Side-chain swaps in a minibinder against a DUF211 protein

The binder covers an exposed strand edge, the helix beside it and a nearby loop on a DUF211 domain-containing protein from the TACK group. The first strand of this 94-residue minibinder pairs with that edge, while its first helix lies over the adjoining surface. All structures and binding outcomes here are computed predictions, and none comes from an assay.

Target sequence: MVLDVVKPHDPDIIEIADALSKLEGVKRVDVEVRDYDTNIERLRLVIEGRDLDEDDIVELIRYYGGNVASIDGVTVESEEGGK

Starting binder sequence: NNNIEYRIITVVIDLSGDKEAIFQFFLKNLRSALRVAKKAKEKGKSKVEFNFYLYYKGKPKAEIHLYSPDDIEYEVLDKKLKEEVEKAIKEELN

The predicted pose of the binder on its target:
């Protein structure tokens, strides 16, 4: 699941990533800082896991002050559920 | 199988703006990761690994692998930044 996020400098990226990594089914959170300027940070998040809940992820990001600019989580090659 | 206990967070910073601001931004996030890792160890029920990659104008400046508060591997290619990284590790884990 891939997200583009725009956030103010607070809250902390690590706080958001830690919270995301604790969500049910999440195993890994990758954060790429795409842009950093006086007022905002532009991030690309790659969230890896199983049975991910997009609404929970977006709400958690928003709770920490981030704005989800785009979601590209369905462009990942189909994971057939690993059986 | 320890999949419920072990989480991986990777942070890549590759920017070309103001160097000092970018380095301080990196250090702020490193300090936060150190605090999270310390808290996770104290609870003993979750394990979190942080991996940091810092590039400035496409050139590597730091790579930090925080496997646990007791197992940190780092390579920092800027002398001033290395001092700040070592200070952050000492201060946040004390």
């Amino acid at each position: 699941m891939v997200l583009d996020v725009v956030k103010p400098h607070d809250p902390d990226i690590i706080e958001i990533a830690d919270a995301l990594s604790k969500l049910e089914g999440v195993k890994r959170v990758d954060v790429e800082v795409r842009d950093y300027d006086t007022n905002i940070e532009r991030l690309r998040l790659v969230i890896e896991g199983r049975d991910l809940d997009e609404d929970d992820i977006v709400e958690l990001i928003r709770y920490y002050g981030g704005n989800v600019a785009s979601i590209d989580g369905v462009t990942v090659e189909s994971e057939e559920g690993g059986k | 199988n320890n999949n419920i206990e072990y989480r991986i967070i990777t942070v890549v910073i590759d920017l070309s703006g103001d160097k000092e601001a970018i380095f301080q931004f990196f250090l702020k996030n490193l300090r936060s990761a150190l605090r999270v890792a310390k808290k996770a160890k104290e609870k003993g029920k979750s394990k979190v690994e942080f991996n940091f990659y810092l590039y400035y104008k496409g050139k590597p400046k730091a790579e930090i692998h925080l496997y646990s508060p007791d197992d940190i591997e780092y390579e920092v290619l800027d002398k001033k930044l290395k001092e700040e990284v070592e200070k952050a590790i000492k201060e946040e884990l004390n």

Each mutant carries swaps in the binder and is compared with the working design, the best sequence up to that point.

With Ala21 to Glu and Phe25 to Leu, both in the first helix, the binder likely ranks alongside the starting design. Position 21 only grazes the target's Tyr36 either way. Phe25 lies against the target's Ile13, Val33, Tyr36 and Glu41, whereas leucine keeps only Tyr36, so the ring's wider reach seems dispensable. Neither swap is kept.

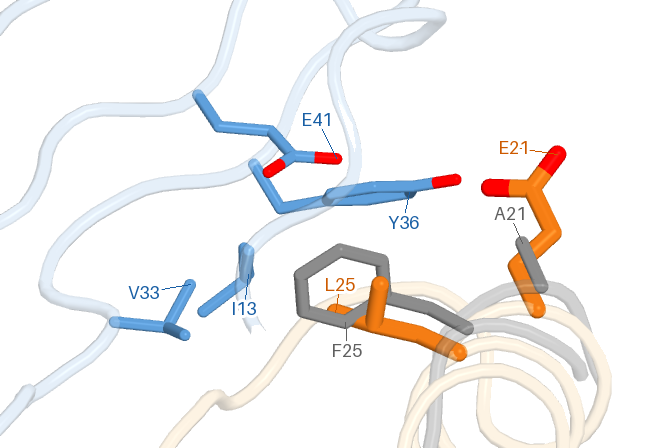
Phe25 to Leu and Ala21 to Glu near the target's Ile13, Val33, Tyr36 and Glu41, with old side chains gray, new ones orange and target residues blue. Only one of the repeated predictions is pictured each time, with dashes for its possible hydrogen bonds; only those that persist from model to model count as bonds in the text.

When Val12 to Leu enters the first strand, predicted affinity holds. The backbone still hydrogen-bonds to the target's Val31 and Val33, and the longer side chain reaches its Glu32 without evident benefit. The working design is unchanged.

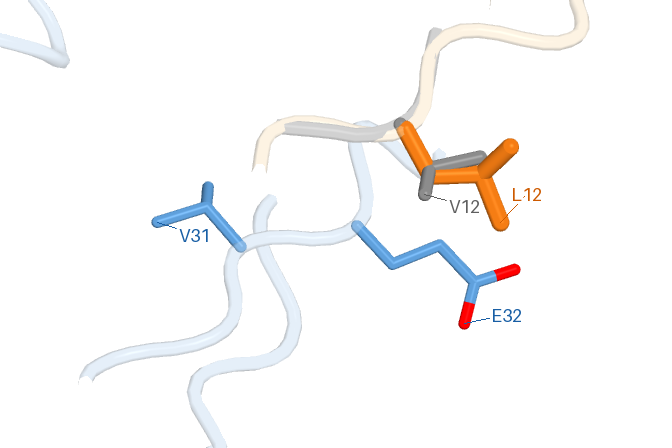
Val12 to Leu beside the target's Val31 and Glu32.

With Val12 to Leu and Phe25 to Leu together, modelled binding is stronger, and this mutant becomes the working design. Both leucines make the contacts already described, but the binder's Asn29 now hydrogen-bonds to the backbone of the target's Ile13 and Ile14. The helix may settle differently, although neither swap can claim the gain individually.

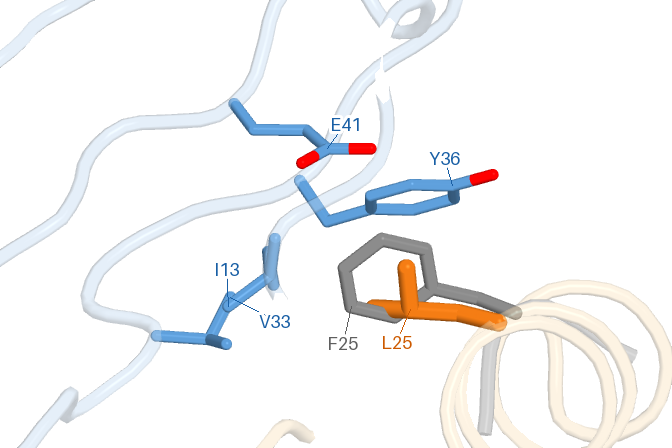
Phe25 to Leu with the target's Ile13, Val33, Tyr36 and Glu41.

The mutant with Arg7 to Gln and Leu25 to Lys is predicted to bind far less tightly. In the first strand, Arg7 forms a salt bridge with the target's Asp18, hydrogen-bonds to Ser21 and rests against Lys22; neutral glutamine merely touches Ser21. Lys25 gains a salt bridge with the target's Glu41, but the binder's Lys28 and Asn29 lose their bonds to the target backbone. Losing arginine's charge is a plausible cause, though not an isolated one.

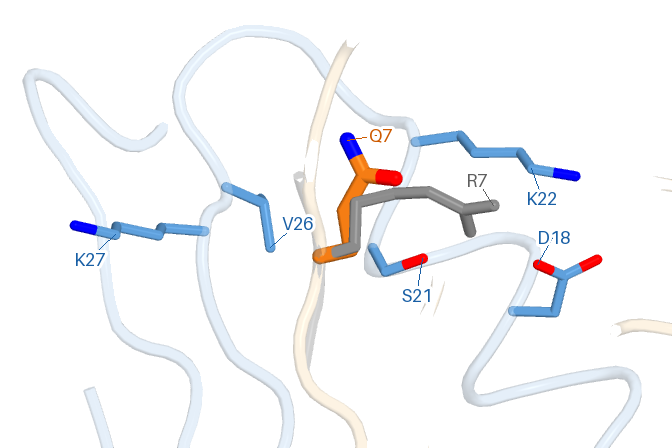
Arg7 to Gln near the target's Asp18, Ser21 and Lys22.

With Val11 to Thr in the first strand, the binder likely ranks level with the working design, which stays. Valine brushes the target's Ile13, Ile14 and Val31, and the similarly shaped threonine settles against Ile13. The binder's Thr10 loses its hydrogen bond to the target's Asp30, and Asn29 its bonds to the target backbone, suggesting that these are not essential.

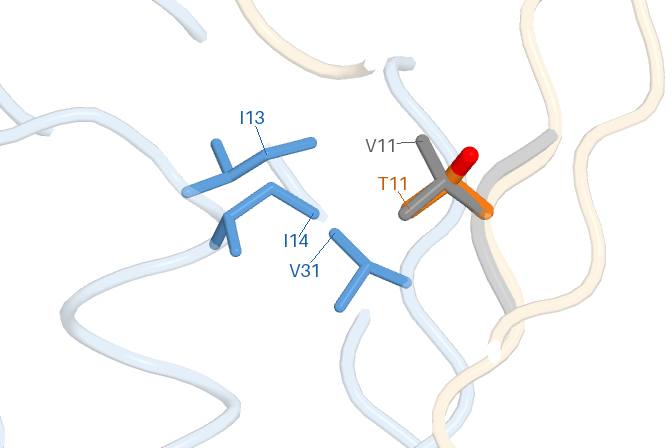
Val11 to Thr among the target's Ile13, Ile14 and Val31.

When Leu25 to Ala and Ser32 to Ala trim the first helix, computed affinity holds. The alanines still meet the target's Tyr36 and Ile14, respectively. Serine's hydrogen bond to the target's Asp12 disappears, perhaps offset by a new salt bridge from the binder's Lys28 to that aspartate. Neither swap is carried forward.

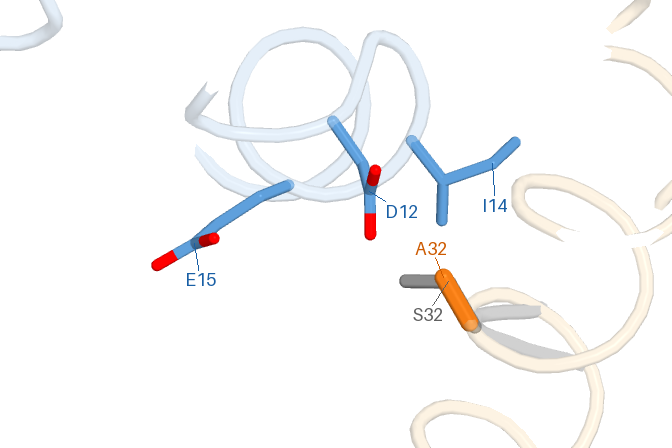
Ser32 to Ala near the target's Asp12, Ile14 and Glu15.

With Arg7 to Ile and Leu25 to Gln in place, predicted binding is much weaker. Gln25 still touches the target's Tyr36, but isoleucine keeps only Ser21 among arginine's partners, and the binder's Ile9 leaves the target's Asp18 and Ser21. Since position 25 tolerates alanine, two large losses without Arg7 point toward the arginine, though polar residues at 25 could contribute.

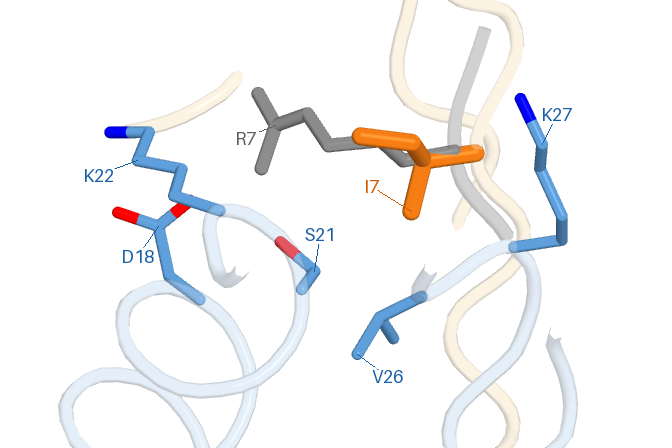
Arg7 to Ile facing the target's Asp18, Ser21 and Lys22.

The mutant with Asn29 to Tyr and Ala33 to Val, both in the first helix, is expected to bind less tightly. Tyrosine trades asparagine's bonds to the target backbone for a hydrogen bond to Glu41 and contact with Asp12. Valine, like alanine, meets the target's Ile14. The added bulk may crowd the helix against that residue.

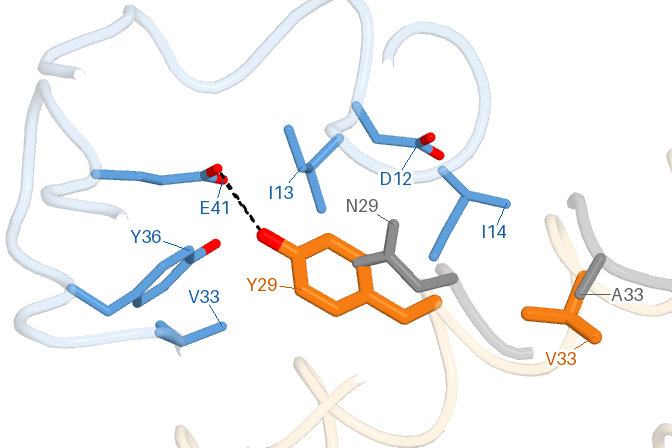
Asn29 to Tyr and Ala33 to Val near the target's Asp12, Ile13, Ile14 and Glu41.

With Ala40 to Glu, further along the first helix, the binder likely ranks higher, and the swap joins the working design. Alanine has no lasting target contact, whereas glutamate forms a salt bridge with the target's Lys22. That pairing apparently outweighs the like charges now close together: Glu40 near the target's Asp18, and the binder's Lys43 near the target's Lys22.

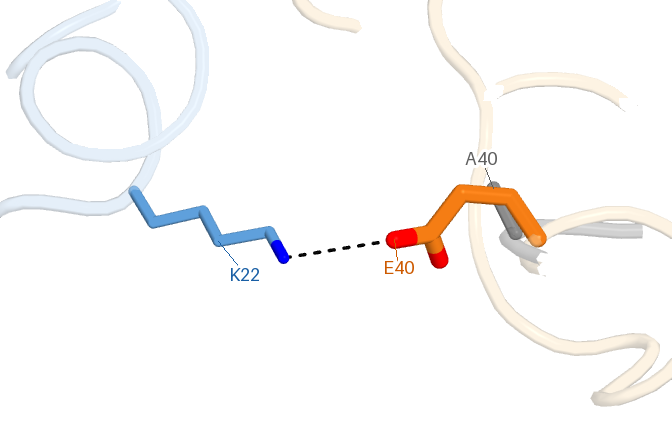
Ala40 to Glu beside the target's Lys22.

When Ala21 to Ser and Leu25 to Tyr are introduced, predicted affinity falls. Serine loses alanine's faint contact with the target's Tyr36, while Tyr25 extends to the target's Val33 and hydrogen-bonds to Glu41. Meanwhile the binder's Thr10, Lys28 and Asn29 lose hydrogen bonds. The ring may displace the helix, but the serine's share is unknown.

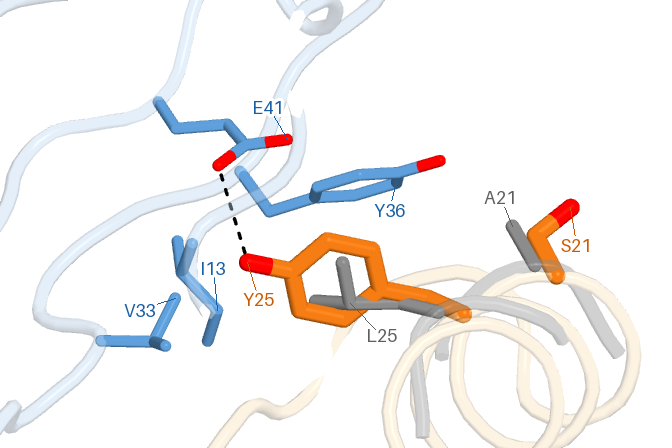
Leu25 to Tyr and Ala21 to Ser near the target's Ile13, Val33, Tyr36 and Glu41.

With Ile8 to Met in the first strand, modelled binding is about the same, and isoleucine stays. Either residue lies against the target's Arg28 and pairs with Lys27 and Val29 through backbone hydrogen bonds, which need no particular side chain.

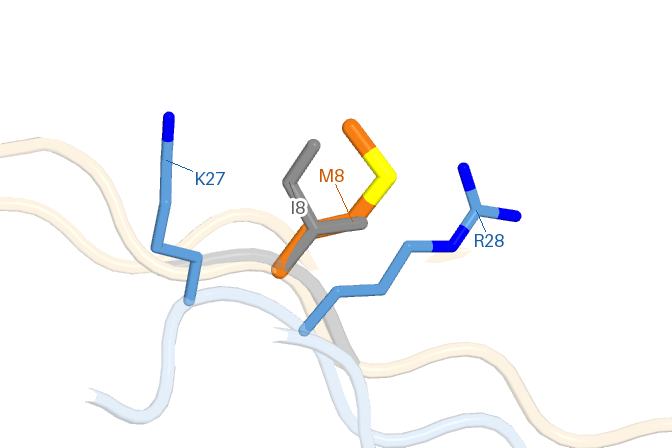
Ile8 to Met beside the target's Lys27 and Arg28.

The mutant with Leu12 to Phe and Asn29 to Ala may well bind as tightly as the working design, and is not adopted. Phenylalanine preserves the strand pairing and the contact with the target's Glu32. Alanine keeps only a contact with the target's Ile13, so a small residue at 29 seems acceptable even without hydrogen bonds.

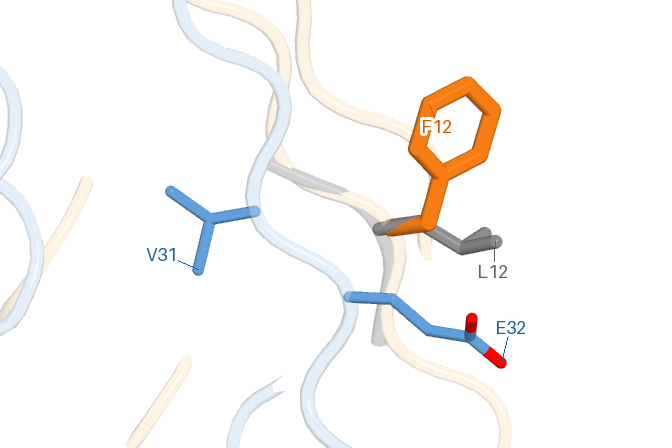
Leu12 to Phe beside the target's Val31 and Glu32.

With Leu12 to His, the binder likely ranks alongside the working design, which keeps leucine. Histidine gives up the target's Glu32 but retains the backbone bonds to Val31 and Val33, which appear to be this position's main contribution.

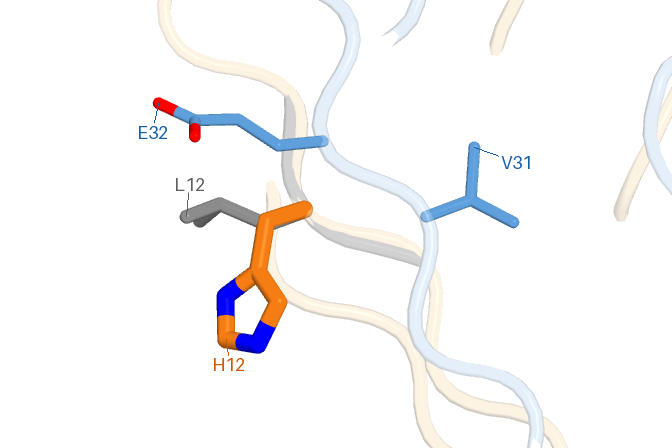
Leu12 to His beside the target's Val31 and Glu32.

When Ala21 to Phe and Asn29 to His go in, computed affinity drops. Phenylalanine reaches the target's His9 and Tyr36, while the binder's Leu25 loses Tyr36. His29 hydrogen-bonds to the target's Asp12 and Glu41 instead of the backbone, and leaves Ile14. Either ring could be disturbing the fit of the helix.

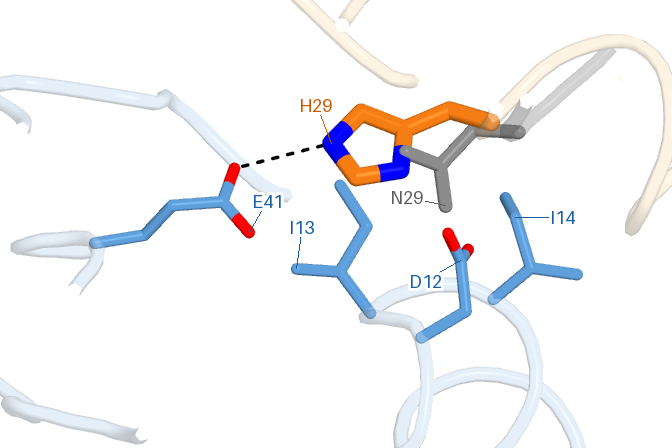
Asn29 to His among the target's Asp12, Ile13, Ile14 and Glu41.

With Asn29 to Tyr and Phe50 to Tyr in place, predicted binding is weaker. Position 50, in the second strand, meets the target's Ile14 with either ring. Tyr29 again exchanges bonds to the target backbone for one to Glu41. Every mutant with a ring at 29 fares worse, suggesting limited room, although each carries another swap.

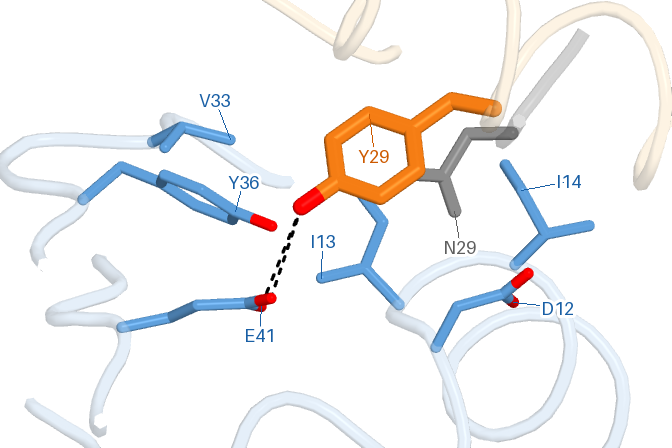
Asn29 to Tyr near the target's Asp12, Ile13, Ile14 and Glu41.

The mutant with Leu15 to Tyr and Ala33 to Phe is expected to bind far less tightly. In the first strand, Leu15 rests on the target's Val33 and Asp35; tyrosine leaves both for Tyr36, hydrogen-bonding to its backbone. Phe33 puts a large ring against the target's Ile14, and the binder's Lys28 loses its salt bridge to the target's Asp10. Crowding at either site could be responsible.

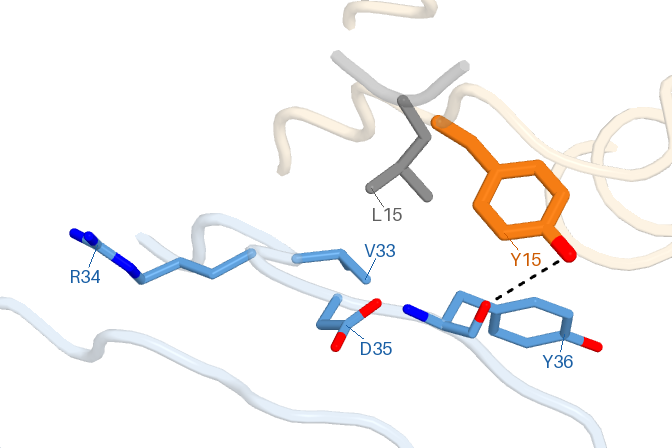
Leu15 to Tyr along the target's Val33, Arg34, Asp35 and Tyr36.

With Ile13 to Ala and Asp14 to Ala in the binder's first strand, the mutant likely ranks below the working design. Position 13 still touches the target's Val33 and position 14 still skims it, so these contacts explain little. The binder's Thr10, Leu12 and Asn29 lose contacts, perhaps because alanine supports a strand less well than isoleucine.

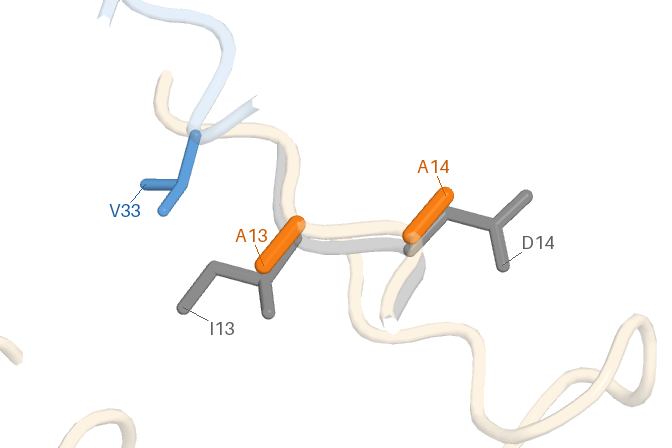
Ile13 to Ala and Asp14 to Ala beside the target's Val33.

The best design overall carries Val12 to Leu, Phe25 to Leu and Ala40 to Glu. It is predicted to bind far better than the starting design, with a confidently modelled interface.

Final binder sequence: NNNIEYRIITVLIDLSGDKEAIFQLFLKNLRSALRVAKKEKEKGKSKVEFNFYLYYKGKPKAEIHLYSPDDIEYEVLDKKLKEEVEKAIKEELN

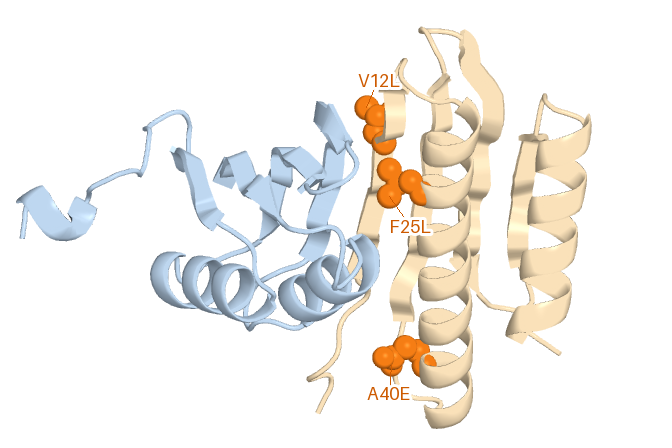
The whole final complex, with the target pale blue, the binder pale orange and side chains that differ from the start as orange spheres.

The predictions favor a binder that pairs with the target's strand edge through the backbone of positions 8, 10 and 12, with latitude in the side chains at 8 and 12. They favor keeping the binder's aliphatic Ile13 and Leu15 against the target's Val33. Along the target's helix, they favor complementary charges: arginine at binder position 7 for Asp18, and glutamate at 40 for Lys22. Around the target's Ile13 and Ile14, they favor compact residues, asparagine or alanine at binder position 29 and alanine at 33, with leucine or alanine at 25 beside the target's Tyr36. Although paired swaps leave individual causes uncertain, the changes to avoid appear to be removing Arg7, enlarging positions 15, 29 or 33, and reaching for the target's Glu41 with bulky polar side chains.